# Side-chain recognition between a helical minibinder and a MarR family regulator

The target, a MarR family transcriptional regulator from Planctomycetia: MNKATFDEDSFMKIFGIADKIRQTVLHTSTSKKNIALFESMTHRQHKAMLAVLLLMEENPEGTNLKTLAERMSMTVPATSVLVESMVQNNIFLRVTSPRDRRAVCIKLSDFGMSNIENMRKRMNDYVRNLYLDVTDEDKAAFCKVINQLHEKLFPNPNHI

The starting binder, 63 residues long: MRRSLAFFLYWDYAQHELWREAEEAADDDDDEKRERLLEAAALVVVIGSFAWHLLEEEEERER

Modelled complex:
């Protein structure tokens, strides 16, 4: 139709779009069918799951309690209580390190990983369909703006 | 796979955090802060959904 301008109506559209996505995507992640683990998880449990996932990229065998506490900006005792609750819910496992039998590693269980992957797949199906009619040109324009801002704020040492 | 999964979890966390802070601002009767937090939450949801879509597409190409 008309060439879009960013104005007051654009902000109202953003709120409406956000509300619809939040209702659909986050409602699906907390589905009334209630097979998703996320519906019973607290905010801190969710953050802990993310932290362990990211730490396992650095060490696939898992992480330790001190490292996790540091990542979460929590005390070691508080982190220990949180980890125990997630072990009892079968989201985390405590395992002995193959390299040091005295060391205990914390990692995501197969059950925890499977539920996260199922959630990701369902959300991806929704979001993929949401953006189905967005052209490659519009996607490139979005990326171009982001890259231009990034270059401006984080200048590369190769600017000779 | 893990990049898009980590992004999804962070995206969900970030919008919930902003929404809860907006409720706290409402409890404190601070309408200006509440509106700024709701605006931020809405932007996180919309921009995050698109960024996640692009990240998922990239990961599919790498596979």
């Amino acid at each position: 139709m008309n060439k879009a301008t960013f104005d007051e109506d654009s902000f109202m559209k953003i709120f409406g779009i956000a509300d619809k996505i939040r209702q659909t995507v986050l409602h699906t992640s907390t589905s009334k069918k209630n097979i998703a683990l996320f519906e019973s998880m607290t905010h801190r449990q969710h953050k802990a799951m993310l932290a362990v996932l990211l730490l396992m990229e650095e060490n696939p065998e898992g992480t330790n309690l001190k490292t996790l506490a540091e990542r979460m900006s929590m005390t070691v005792p508080a982190t220990s209580v949180l980890v125990e609750s997630m072990v009892q819910n079968n989201i985390f496992l405590r395992v002995t390190s193959p390299r040091d039998r005295r060391a205990v590693c914390i990692k995501l269980s197969d059950f925890g990983m499977s539920n996260i992957e199922n959630m990701r797949k369902r959300m991806n199906d929704y979001v993929r369909n949401l953006y189905l009619d967005v052209t490659d040109e519009d996607k490139a324009a979005f990326c171009k703006v982001i890259n231009q801002l990034h270059e401006k704020l984080f200048p590369n040492p190769n600017h000779i | 796979m893990r990049r898009s999964l980590a992004f999804f979890l962070y995206w969900d966390y970030a919008q919930h955090e902003l929404w809860r802070e907006a409720e706290e601002a409402a409890d404190d009767d601070d309408d200006e802060k509440r509106e700024r937090l709701l605006e931020a939450a809405a932007l996180v949801v919309v921009i995050g959904s698109f960024a996640w879509h692009l990240l998922e597409e990239e990961e599919e190409r790498e596979r």

The site was mostly helical. The binder's first helix lay against target Phe38, His43, Leu50, Leu53 and Ile116. Its second ran from target Ile14 and Phe15 to a surface bearing Arg120, Met123, Tyr131 and Lys139.

All structures and binding outcomes here were computed, and none was measured. Every substitution was made in the binder, and each mutant was built on and compared with the baseline, the best design up to that point.

## Arg2Lys, Leu43Pro and Glu56Leu

Together, Arg2Lys, Leu43Pro and Glu56Leu were predicted to destabilize the complex severely. No reliable binding mode emerged. Proline may have distorted the second helix where it touched target Ile14, and leucine could not replace the salt bridge from binder Glu56 to target Arg120.

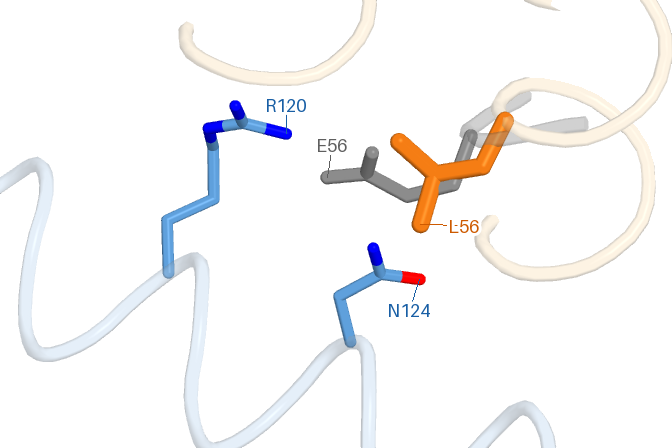
Glu56Leu beside target Arg120 and Asn124, with the old side chain gray, the new one orange and target residues blue. Only one of the repeated predictions is pictured each time, with dashes for its possible hydrogen bonds; some don't hold up in repeat predictions, and the text doesn't count them.

## Arg2Asn and Leu5Ser

The Arg2Asn, Leu5Ser mutant was expected to be a weaker binder. Binder Leu5 had rested against target Leu53, Ile116 and Arg120, whereas serine only grazed that area. Lost packing was a plausible cause, since the loop residue at position 2 made little contact in either form.

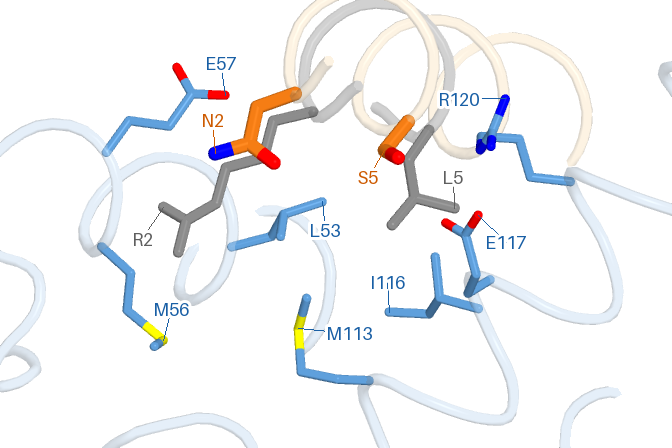
Leu5Ser and Arg2Asn near target Leu53, Glu57, Ile116, Glu117 and Arg120.

## Trp11Phe and Val46Ile

With Trp11Phe and Val46Ile, predicted affinity decreased. The smaller ring at position 11 met target Met123 instead of Ile21, while isoleucine kept valine's contacts with target Ile17 and Ala18 and added Ile14. These changes did not clearly explain the decline.

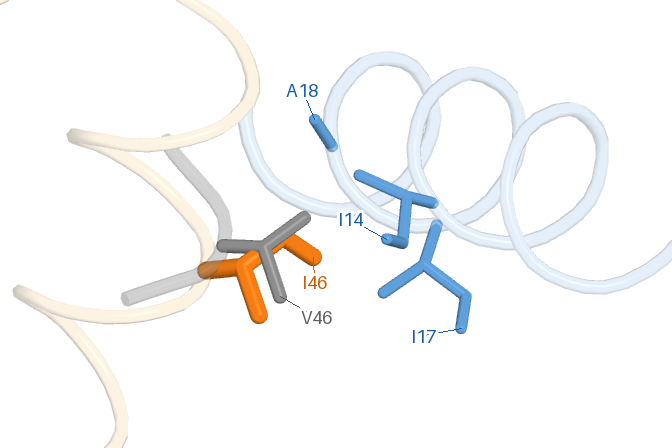
Val46Ile with target Ile14, Ile17 and Ala18.

## Ser49Tyr and Glu56Asp

Ser49Tyr with Glu56Asp caused a steep fall in predicted affinity. The binder could not be placed with confidence. Tyrosine may have been too bulky where serine had hydrogen-bonded to target Tyr131, and the shorter aspartate may have struggled to reach target Arg120.

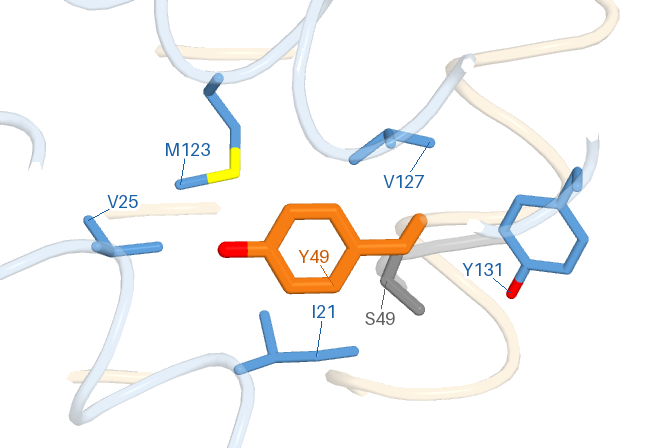
Ser49Tyr among target Ile21, Val25, Met123, Val127 and Tyr131.

## Trp11Asp, Leu43Met and Leu54Phe

Combining Trp11Asp, Leu43Met and Leu54Phe was expected to give a much weaker binder. The modelled arrangement was too uncertain to interpret. All three original side chains had packed against the target, and putting a charge near nonpolar target Ile21 was one possible liability.

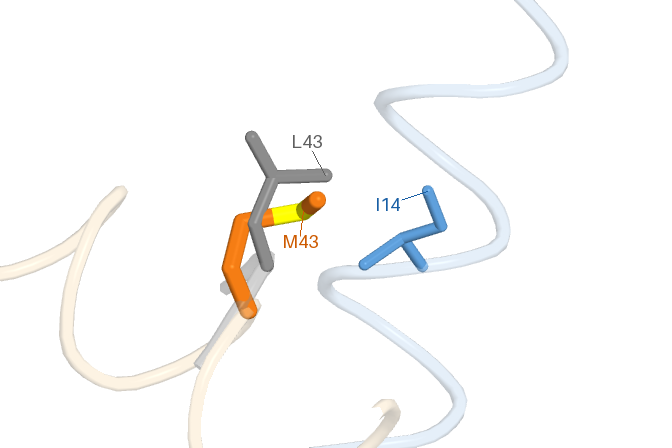
Leu43Met next to target Ile14.

## Leu9Met and Trp19Tyr

Leu9Met and Trp19Tyr were jointly predicted to stabilize the complex, and this mutant became the baseline. Leucine had contacted target Phe38, His46, Met49 and Leu50; the flexible methionine kept Leu50 and reached Leu53 and Ile116. Binder Tyr19 lay against target Arg22, where tryptophan had lacked a steady partner. Either substitution could have supplied the gain.

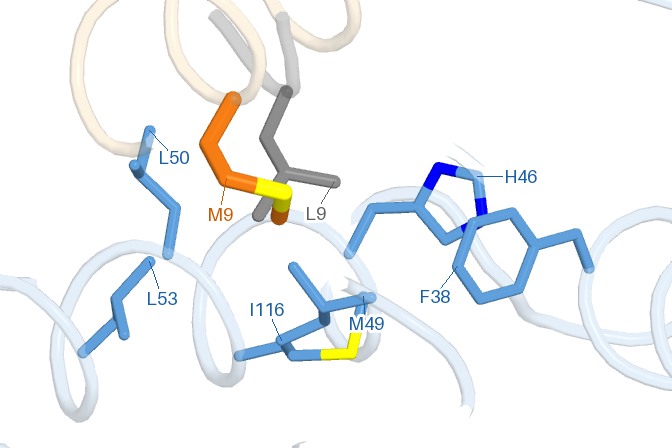
Leu9Met with target Phe38, His46, Met49, Leu50, Leu53 and Ile116.

## Leu5Val

Leu5Val left predicted affinity essentially unchanged and was not retained. Valine lost leucine's contact with target Ile116 but still touched Arg120, suggesting that a large hydrophobic side chain was dispensable here.

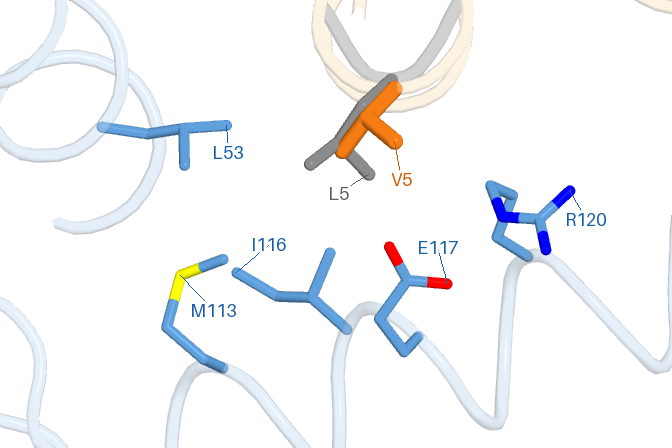
Leu5Val near target Leu53, Ile116 and Arg120.

## Gln15Val, Val46Ser and Arg61Glu

Introducing Gln15Val, Val46Ser and Arg61Glu lowered predicted affinity sharply. No dependable complex was obtained. Binder positions 15 and 61 had been marginal contacts, so suspicion fell on the polar serine, which replaced a valine nestled against target Ile14, Ile17 and Ala18.

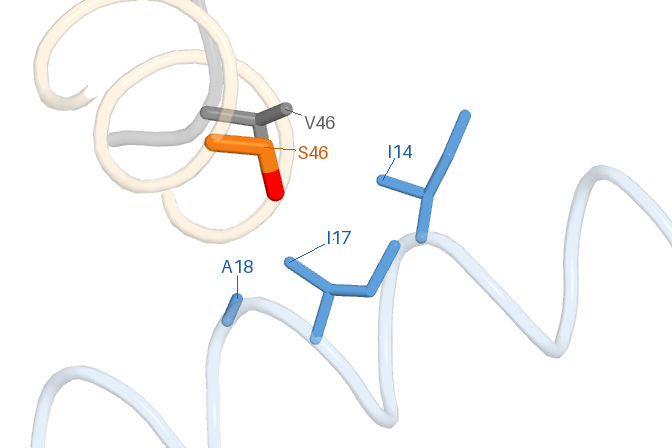
Val46Ser facing target Ile14, Ile17 and Ala18.

## Met9Leu, Ser49Pro and Trp52Met

The Met9Leu, Ser49Pro, Trp52Met mutant was expected to bind far more weakly. Leucine preserved methionine's contacts, but the second helix suffered. Binder positions 49 and 50 lost their hydrogen bonds to target Tyr131, perhaps because proline disturbed the backbone. Of tryptophan's partners, target Arg120, Met123, Asn124 and Val127, binder Met52 kept only Met123.

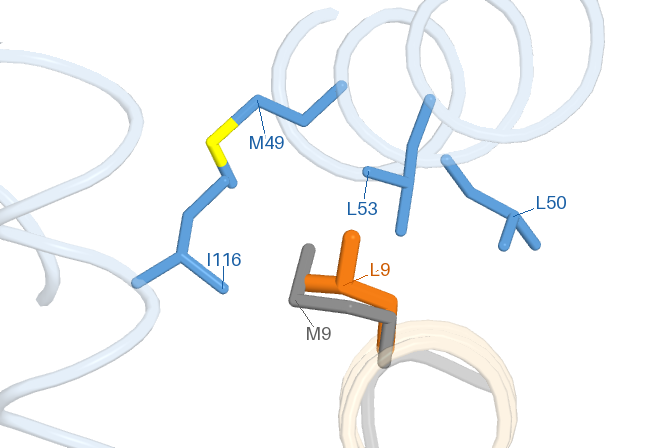
Met9Leu with target Met49, Leu50, Leu53 and Ile116.

## Trp52Phe

With Trp52Phe alone, predicted affinity increased, and the substitution joined the baseline. Phenylalanine touched the same target residues as tryptophan: Arg120, Met123, Asn124 and Val127. The smaller ring may have fitted more comfortably, although the contacts themselves did not establish why.

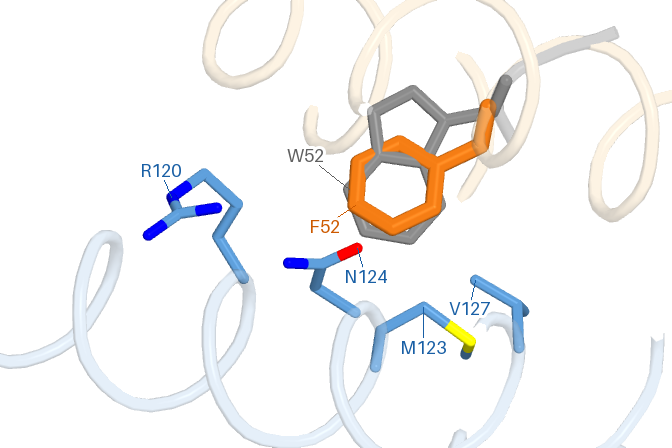
Trp52Phe against target Arg120, Met123, Asn124 and Val127.

## His16Ser, Glu39Phe and Phe50Leu

His16Ser, Glu39Phe and Phe50Leu had little net effect on predicted stability, so the baseline stood. Serine largely gave up histidine's contact with target His46, and binder Phe39 kept glutamate's partners. Binder Leu50 lost target Lys139 but retained Phe142 and Tyr131, including the hydrogen bond made through its own backbone.

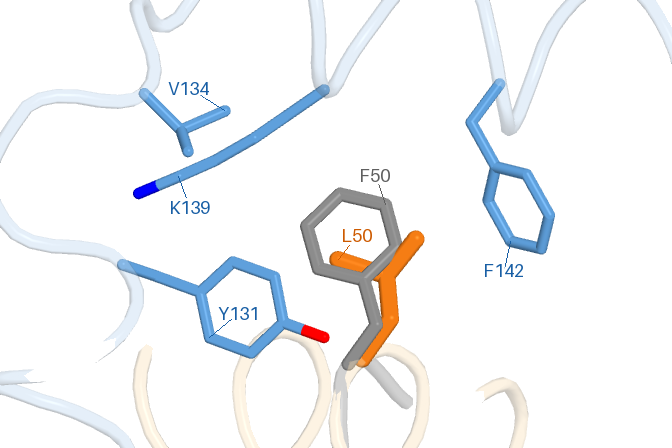
Phe50Leu with target Tyr131, Val134, Lys139 and Phe142.

## Glu39Phe

On its own, Glu39Phe was expected to bind about as well as the baseline and was set aside. Both side chains lay against target Phe11 and Phe15, so an aromatic partner for those rings apparently offered no advantage.

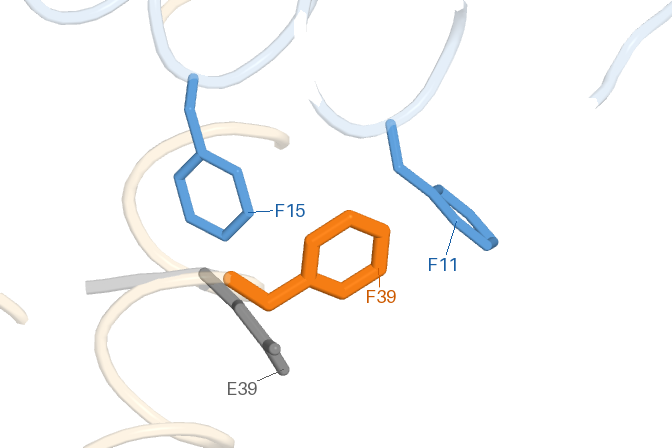
Glu39Phe beside target Phe11 and Phe15.

## Leu5Thr, Ala6Ile and Asp12Gln

Leu5Thr, Ala6Ile and Asp12Gln yielded what was expected to be a stronger binder, and all were carried forward. Threonine exchanged leucine's packing for hydrogen bonds to target Glu117 and Arg120. Its branched shape may have positioned the hydroxyl better than serine had. Binder Ile6 and Gln12 packed against target Glu57 and Phe38, respectively, where their predecessors had made only glancing contact. The individual contributions were not separated.

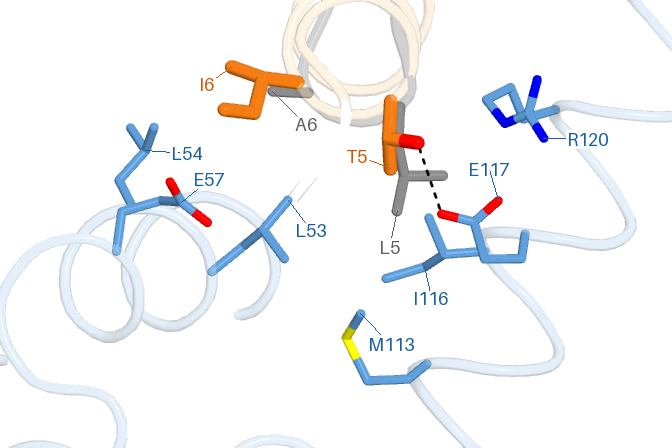
Leu5Thr and Ala6Ile near target Leu53, Glu57, Ile116, Glu117 and Arg120.

## Thr5Leu and Phe52Leu

Thr5Leu paired with Phe52Leu was predicted to destabilize the complex. Position 5 regained its packing but surrendered both hydrogen bonds. Binder Leu52, like methionine earlier, touched only target Met123, suggesting that aliphatic chains covered this surface less well than a phenyl ring.

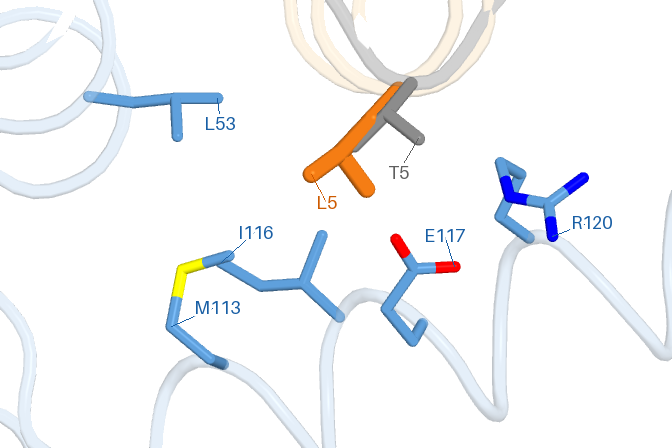
Thr5Leu near target Leu53, Ile116, Glu117 and Arg120.

## Glu17Lys

Predicted affinity held steady with Glu17Lys, which was not adopted. The charge reversal removed a hydrogen bond to target His43, and the bond from binder His16 to target His46 also disappeared. Neither seemed essential.

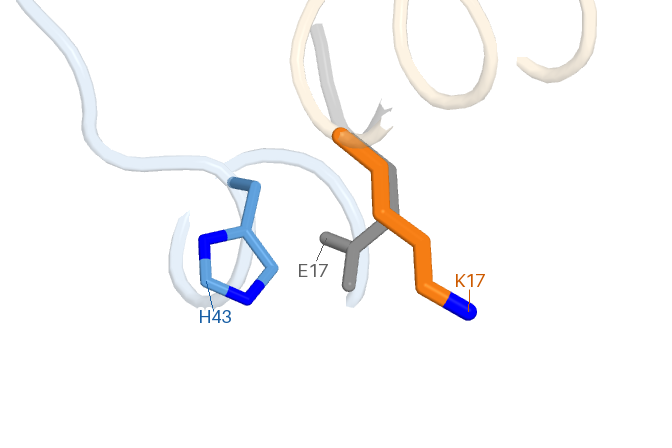
Glu17Lys beside target His43.

## Phe52His, Glu56Gln and Glu60Lys

Phe52His, Glu56Gln and Glu60Lys were predicted to destabilize the complex greatly. Histidine and glutamine each hydrogen-bonded to target Asn124, but the phenyl ring's packing was gone, as were the salt bridges to target Arg120 and Arg128. Neutral hydrogen bonds were probably poor compensation, and binder Lys60 brought positive charge to an already basic surface.

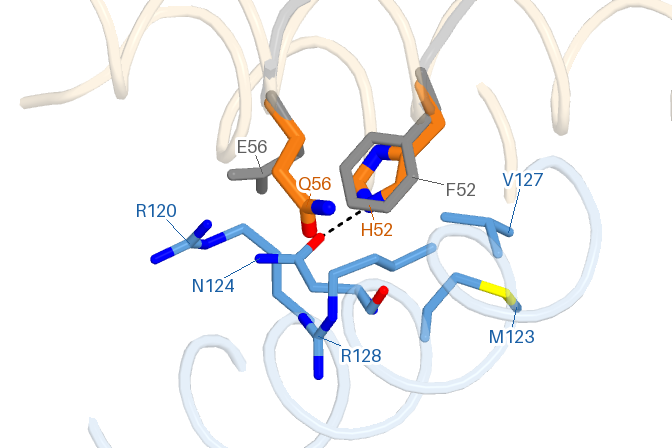
Phe52His and Glu56Gln with target Arg120, Met123, Asn124, Val127 and Arg128.

## Gln12Glu and Phe52Tyr

For Gln12Glu with Phe52Tyr, predicted affinity decreased. Tyrosine kept phenylalanine's contacts and added a hydrogen bond to the backbone of target Arg120, while glutamate still touched target Phe38. The contacts did not account for the loss, though burying a hydroxyl or a charge may have been costly.

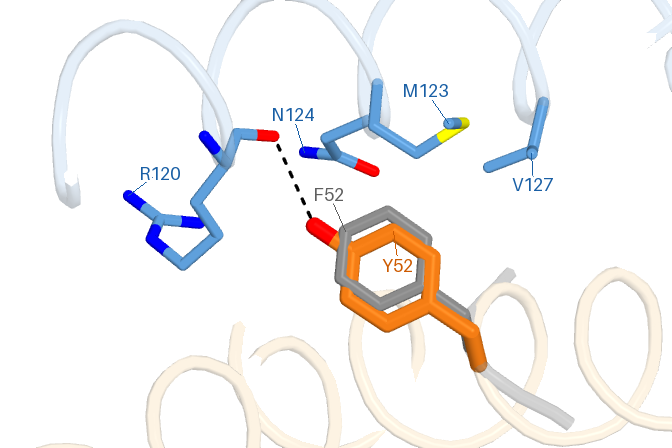
Phe52Tyr against target Arg120, Met123, Asn124 and Val127.

## Tyr10Lys, Arg20Gly and Phe50Leu

Tyr10Lys, Arg20Gly and Phe50Leu made no appreciable difference to predicted binding, and the baseline stayed. Lysine kept target Leu54 but lost target Leu50, and glycine gave up target His43. Leucine at binder position 50 again preserved the contacts with target Tyr131 and Phe142.

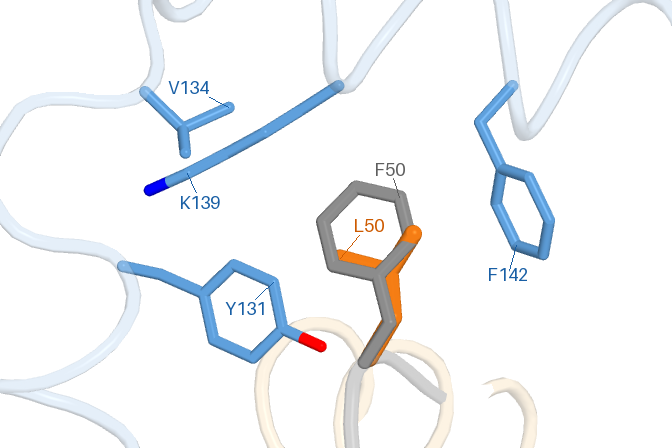
Phe50Leu near target Tyr131, Val134, Lys139 and Phe142.

## The resulting design

The best design carried Leu5Thr, Ala6Ile, Leu9Met, Asp12Gln, Trp19Tyr and Trp52Phe. It had a confidently modelled interface and was expected to be a much stronger binder than the starting design.

Its sequence: MRRSTIFFMYWQYAQHELYREAEEAADDDDDEKRERLLEAAALVVVIGSFAFHLLEEEEERER

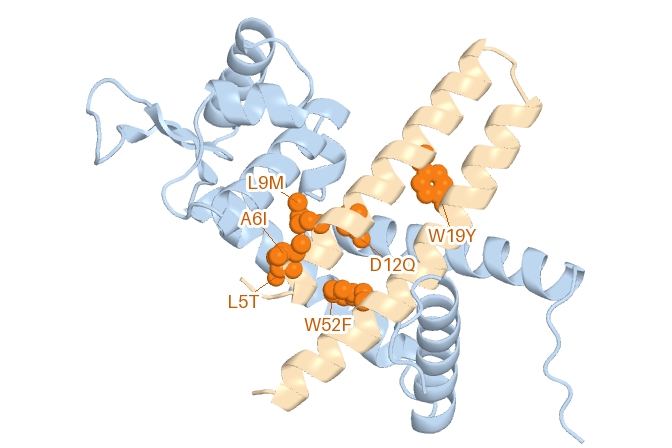
The whole final complex, with the target pale blue, the binder pale orange and side chains that differ from the start as orange spheres.

## What the target favored

On the binder's second helix, the predictions favored phenylalanine at position 52, spread over target Arg120, Met123, Asn124 and Val127. This was the only gain traced to a single substitution. They also supported valine at 46 against the nonpolar target patch around Ile17, serine at 49 bonding to target Tyr131, and glutamates at 56 and 60 opposite target Arg120 and Arg128. Position 50 appeared to accept either phenylalanine or leucine.

On the first helix, the favored set was threonine at 5 for hydrogen bonding, hydrophobic isoleucine and methionine at 6 and 9, neutral glutamine at 12 beside target Phe38, and tyrosine at 19 against target Arg22. These were supported only in combination. Binder positions 17 and 39 tolerated very different chemistry.

Judging from mutants with several substitutions, the predictions argued against proline within the second helix, bulk at 49, polar replacements at 11 or 46, aliphatic or more polar side chains at 52, and loss of the glutamates facing the target's arginines.